Student: The only tryptophan in this site sits in a loop just past a helix. What protein does it belong to?

Tutor: A DUF177 domain-containing protein from a Deltaproteobacteria bacterium. The structures and binding effects we discuss all come from computation rather than measurement.

Student: The target, possibly one domain of that protein, reads: MGTLSIQLESVNESPRRFHLESDSDWWEQAREVLCESDVGLCAPFALELSGYRVGARLLFRGEALGAVDLRCGRCGESYTHEFREPIELLLEPSRSQSDAPKPGIELDAEDLSLGVYNGDELNFEPVLRDILALAWPMQPRCVQGCRGLCPVCGTNRNRTGCSCDVSEGSRPLAKLGRLLEESKRRGR

The starting minibinder, 65 residues long, reads: SQYLIDRSRRAIRYAERELEKGNVEEAFETLRGAGQVLLRIPDREALRLHREAMEILYEIRRAYQ

Here is the predicted structure of the unmutated complex.
Amino acid sequence: MGTLSIQLESVNESPRRFHLESDSDWWEQAREVLCESDVGLCAPFALELSGYRVGARLLFRGEALGAVDLRCGRCGESYTHEFREPIELLLEPSRSQSDAPKPGIELDAEDLSLGVYNGDELNFEPVLRDILALAWPMQPRCVQGCRGLCPVCGTNRNRTGCSCDVSEGSRPLAKLGRLLEESKRRGR
Amino acid sequence: SQYLIDRSRRAIRYAERELEKGNVEEAFETLRGAGQVLLRIPDREALRLHREAMEILYEIRRAYQ
């Protein structure tokens, strides 16, 4: 509805701060676009913005903030993934229709997303969606060095070891060893 | 900012070539970087390229879900 919107008239030549929060309708649409059916929000996503106008141009700076519970792709454990994404936008008024008598006037195909505004309301829903799509991990990992699950017993190797014999299944580890040696030689 | 637009355009084309080779992760990360840069440029060409990058990125997400 309007939780990620700002009234144009509230943007002055002096910087003003805005706090916006997502609602459930937005999240349902965003989840569908992100192809995430099992993700739970810890809290609504927030936009913390400072905005002001310079003539007809609007400038916004700030951050998109949020946290979601994801499952690690290596060990399957749930973890909280935090988002803190910078926002820097310069919005220009759309070339809107006019009462001026000019043949062939066409409305621009509306660039309603990220760099153009029209009307009296600024809608940040598309901006937040794109920011999240860019930041959302393709391969979630609870920690960068996650060791994953033992392929034999399913033990979470980050917490405990196991005595499973993985020598036949350790070809990936041997490959990793070679990669590490190659990295050392090139890492000078 | 024309430099950044040109660099981002090349990044998008690189990502498309990497997709043709099956290098999905490389393409995705490249598109992510280009999309983030383009998002902050107040220019019509940058906006158009940003949309192009996002469309490819959303297609990658759909294919691997």

What does Arg51Tyr do, in the binder's third helix?

Tutor: Computed binding goes down. The arginine only grazes target Glu110 and Ser113. Tyrosine rests against target Leu114, but binder His50 loses its hydrogen bond to target Asp130, so the ring may cost more than it adds.

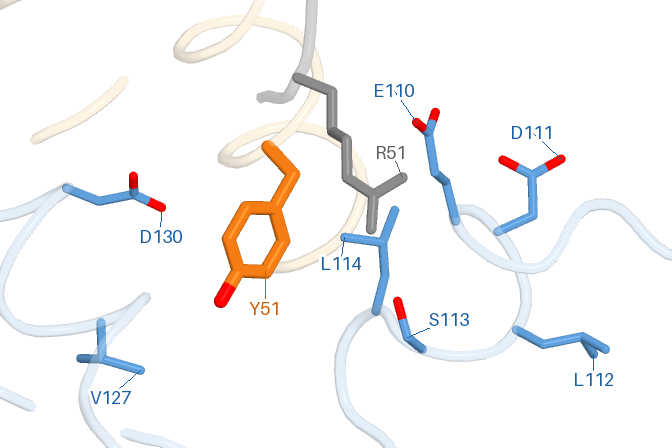
Arg51Tyr near target Glu110, Ser113, Leu114 and Asp130, with the old side chain gray, the new one orange and target residues blue. Only one of the repeated predictions is pictured each time, with dashes for its possible hydrogen bonds; some don't hold up in repeat predictions, and the text doesn't count them.

Student: And Arg32Met, in the second helix?

Tutor: Predicted affinity falls sharply. Arginine both lies against target Leu134 and hydrogen-bonds to its backbone. Methionine keeps the nonpolar contact but cannot donate that bond, a likely source of the loss. Binder Leu57 also leaves target Ala133.

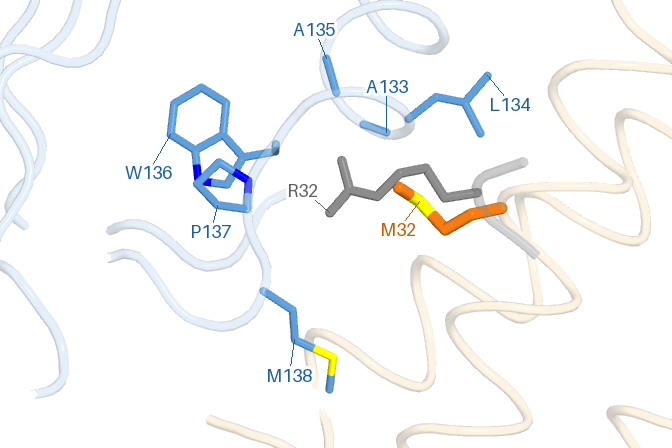
Arg32Met beside target Ala133, Leu134 and Trp136.

Student: What about Met54Asn, in the third helix?

Tutor: It is predicted to be severely damaging. Methionine lies across target Asp130 and Leu134, and the short, polar asparagine probably cannot fill that space. This design has no reliable modelled placement, so its contacts are unknown.

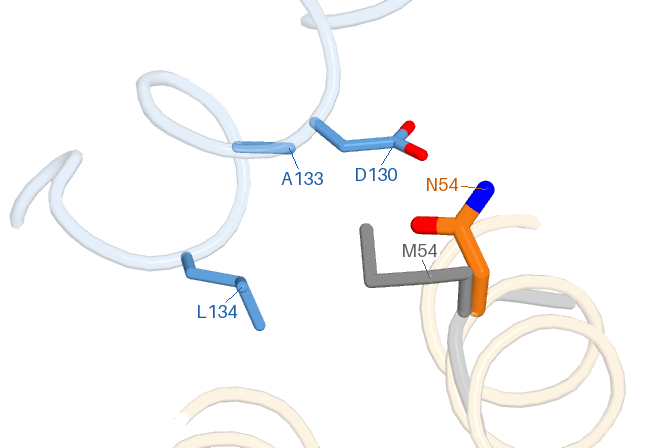
Met54Asn laid onto the earlier design's pose, with target Asp130, Ala133 and Leu134.

Student: How does Gln65Met fare, at the binder's tail?

Tutor: It is predicted to be tolerated, with little difference, so the starting design remains the incumbent. Glutamine touches target Cys35, whereas methionine just brushes target Glu36. Binder Arg61 trades packing against target Leu34 for a bond to its backbone, which may even things out.

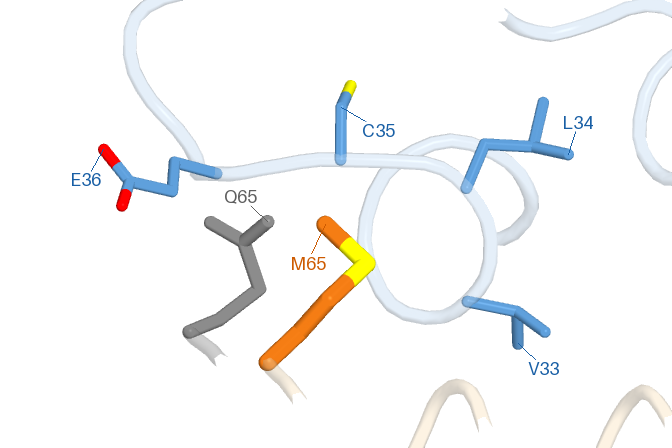
Gln65Met near target Leu34, Cys35 and Glu36.

Student: What happens with Arg32Leu?

Tutor: That design is expected to be a weaker binder. Leucine, like methionine, touches target Leu134 without bonding to its backbone, suggesting that nonpolar contact alone is insufficient. The contacts don't explain why leucine suffers less.

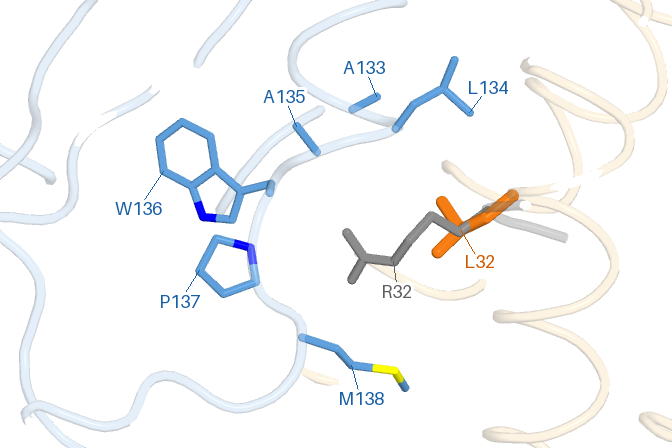
Arg32Leu alongside target Leu134 and Trp136.

Student: And Phe28Tyr, in the second helix?

Tutor: Predicted affinity rises, and this design becomes the incumbent. Both rings lie against target Met138, and aromatic faces generally suit methionine. Binder Arg61 gains a backbone bond to target Leu34 and loses one to Trp136. The added hydroxyl has no evident partner, so the cause of the gain is unclear.

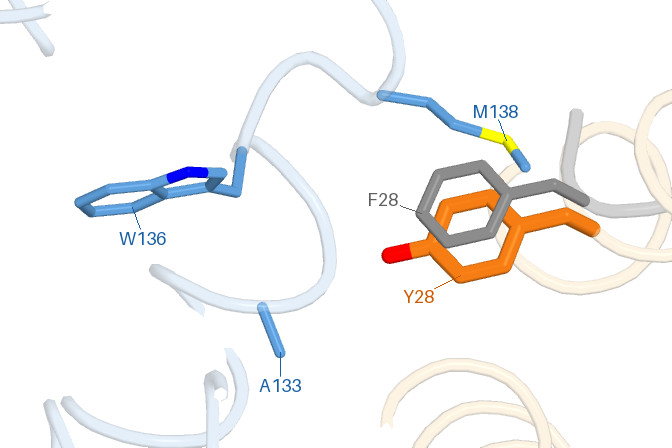
Phe28Tyr with target Ala133, Trp136 and Met138.

Student: What does Arg32Lys do to that incumbent?

Tutor: It is predicted to diminish binding. Lysine keeps the positive charge but only skims target Ala133, Leu134 and Trp136. All three replacements lose the bond to the Leu134 backbone, so arginine's reach and broad hydrogen-bonding tip seem to matter beyond charge.

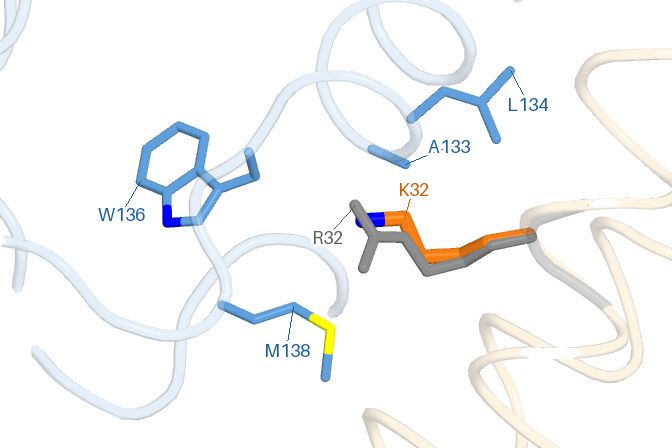
Arg32Lys, with the old binder laid onto the new pose, near target Ala133, Leu134 and Trp136.

Student: How about Glu25Asn, early in the second helix?

Tutor: Computed binding holds about level, and the change is not kept. Glutamate hydrogen-bonds to target Gln139, while the shorter asparagine finds no lasting partner. Binder Arg40 gains a salt bridge to target Glu88, so the lost bond may be minor or compensated.

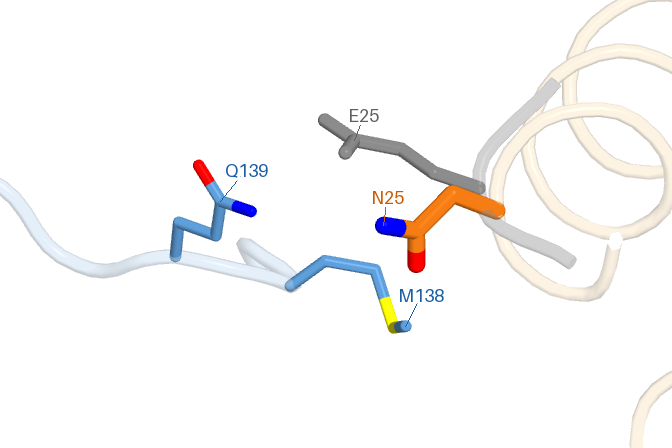
Glu25Asn near target Met138 and Gln139.

Student: And Pro42Leu, in the loop between those helices?

Tutor: Predicted affinity falls. Either residue touches target Leu90, but with leucine the binder settles differently on the target. Proline's rigidity may help shape this turn.

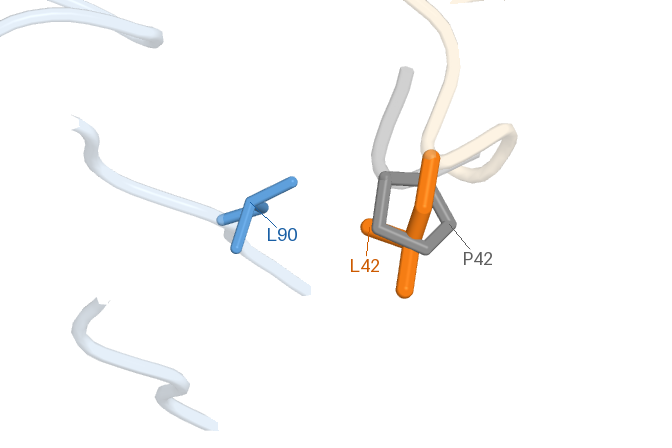
Pro42Leu next to target Leu90.

Student: What comes of Tyr28Lys?

Tutor: The design is expected to be a far weaker binder. Tyrosine covers target Met138, while the lysine version yields no trustworthy arrangement to inspect. Since phenylalanine also serves here, a flexible, charged chain is probably a poor substitute for a ring.

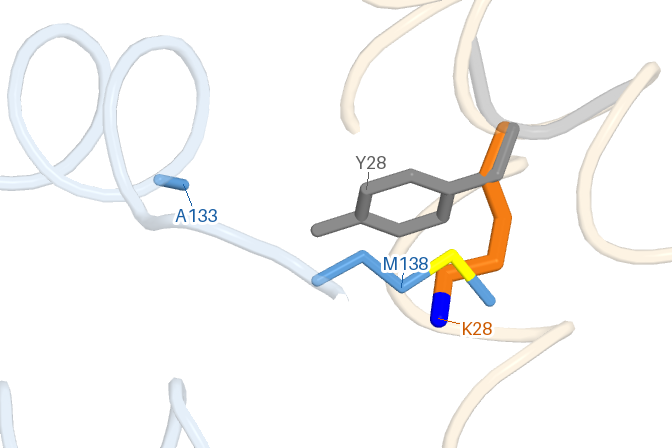
Tyr28Lys laid onto the earlier design's pose, with target Ala133 and Met138.

Student: What about Arg61Gln, late in the third helix?

Tutor: Computed binding goes down steeply. In the incumbent, arginine rests against target Leu34, bonds to its backbone and forms a salt bridge with target Glu36. Glutamine, shorter and neutral, merely grazes target Val33 and Ala133. Both length and charge seem useful here.

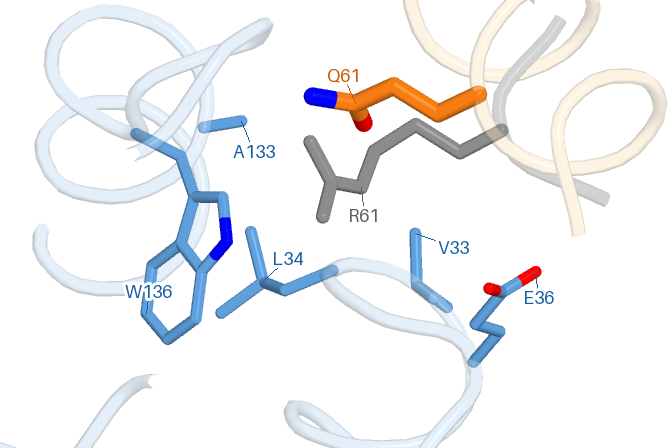
Arg61Gln among target Val33, Leu34, Glu36 and Ala133.

Student: And Leu31Pro, within the second helix?

Tutor: It is predicted to diminish binding greatly. Leucine hardly reaches target Leu134, and proline makes no persistent contact. Yet the binder moves, and its Glu25 loses the bond to target Gln139. Proline lacks the backbone hydrogen a helix needs, so it probably distorts the helix carrying Tyr28 and Arg32.

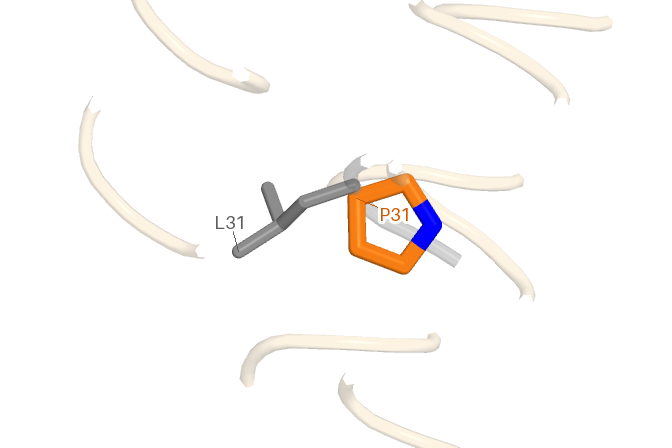
Leu31Pro, with no target residue close enough to be drawn.

Student: How does Leu47Glu turn out, in the third helix?

Tutor: Predicted affinity falls a long way. Leucine meets target Leu114, a nonpolar pairing. Glutamate instead touches and hydrogen-bonds to target Ser113, and the binder is repositioned. A charge presumably fits badly beside that leucine, even with a new bond.

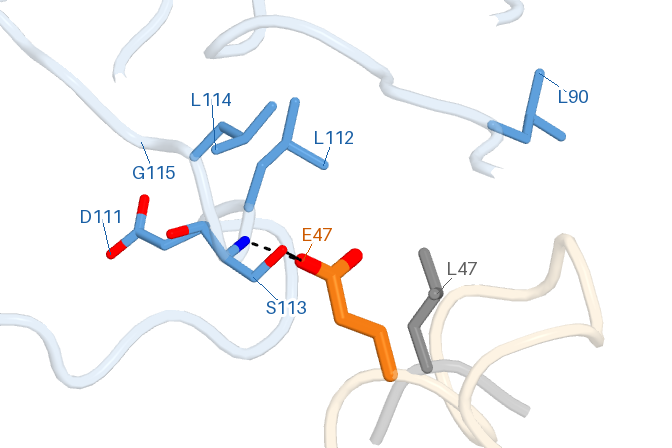
Leu47Glu near target Leu90, Ser113 and Leu114.

Student: What does Arg51Gly do?

Tutor: It is predicted to be advantageous, and it joins Tyr28 in the incumbent. Arginine only brushes target Ser113, and glycine has no stable contact. Binder His50 now nestles against target Asp130 and binder Arg61 bonds to the backbone of target Val33, though the Glu25 bond and Leu47's contact with target Leu114 disappear. Given the tyrosine result, less bulk here may let neighbouring His50 sit better.

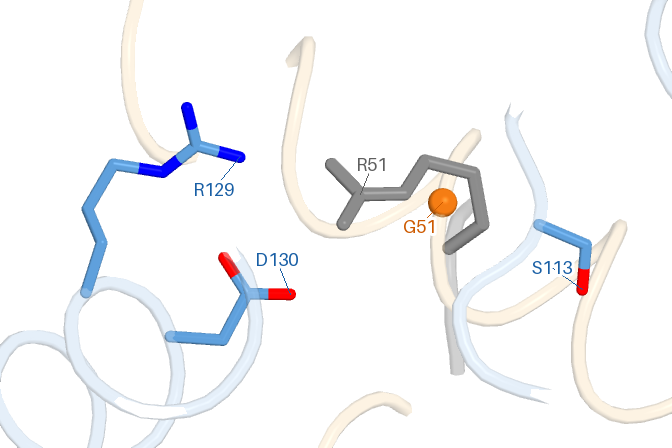
Arg51Gly with target Ser113, Arg129 and Asp130.

Student: And Arg48Lys, a turn earlier?

Tutor: Predicted affinity is essentially unchanged, so the incumbent stays. Arginine lightly touches target Ala109 and Ser113, and lysine has no regular partner. There is apparently little to lose here.

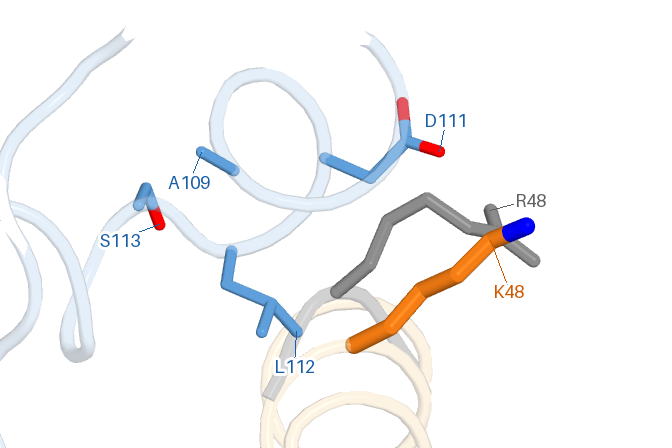
Arg48Lys near target Ala109 and Ser113.

Student: What about Gln36Arg, in the second helix?

Tutor: It is predicted to boost binding, and it is kept. Like glutamine, arginine lies against target Leu134, but it also forms a salt bridge with target Glu85. The binder resettles, bringing its Glu25 against target Met138 and its Glu29 against target Pro137, with a bond to the Met138 backbone. Binder Arg61 loses its bond to target Val33. The charge pair and the new fit may both contribute.

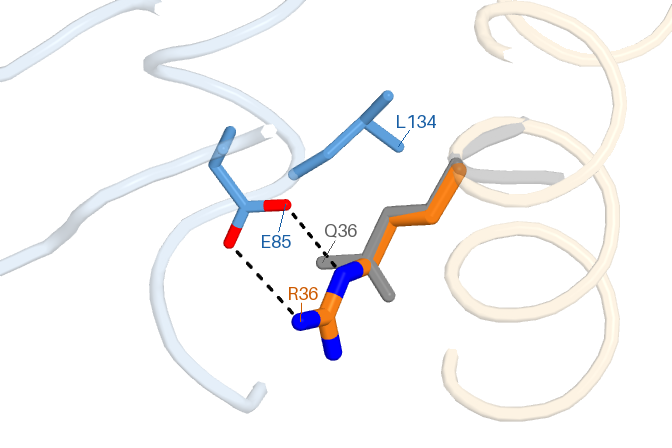
Gln36Arg, with the old binder laid onto the new pose, beside target Glu85 and Leu134.

Student: Which design comes out best overall?

Tutor: That one, combining Phe28Tyr, Arg51Gly and Gln36Arg. It is expected to be a much stronger binder than the start, and its interface is modelled with confidence.

Its sequence is: SQYLIDRSRRAIRYAERELEKGNVEEAYETLRGAGRVLLRIPDREALRLHGEAMEILYEIRRAYQ

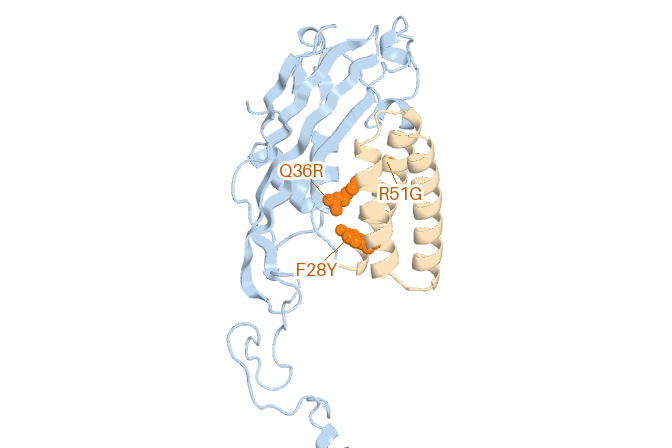
The whole final complex, with the target pale blue, the binder pale orange and side chains that differ from the start as orange spheres.

Student: So what does this target want from a binder?

Tutor: The predictions favor surrounding target Leu134 with long side chains: Arg32 bonding to its backbone, Met54 lying against it, and Arg36 touching it while reaching target Glu85. They favor an aromatic ring at binder position 28, preferably tyrosine, over target Met138, and Arg61 beside target Leu34 and Glu36. Binder His50 and Tyr58 hydrogen-bond to target Asp130 in the final model, although neither position is varied.

They also favor proline at binder position 42, glycine over a bulky residue at 51, and nonpolar Leu47, which ends up against target Leu89. Positions 25, 48 and 65 tolerate the changes tried. What they disfavor is replacing Arg32 or Arg61, putting lysine at 28, glutamate at 47 or asparagine at 54, and interrupting the second helix with proline.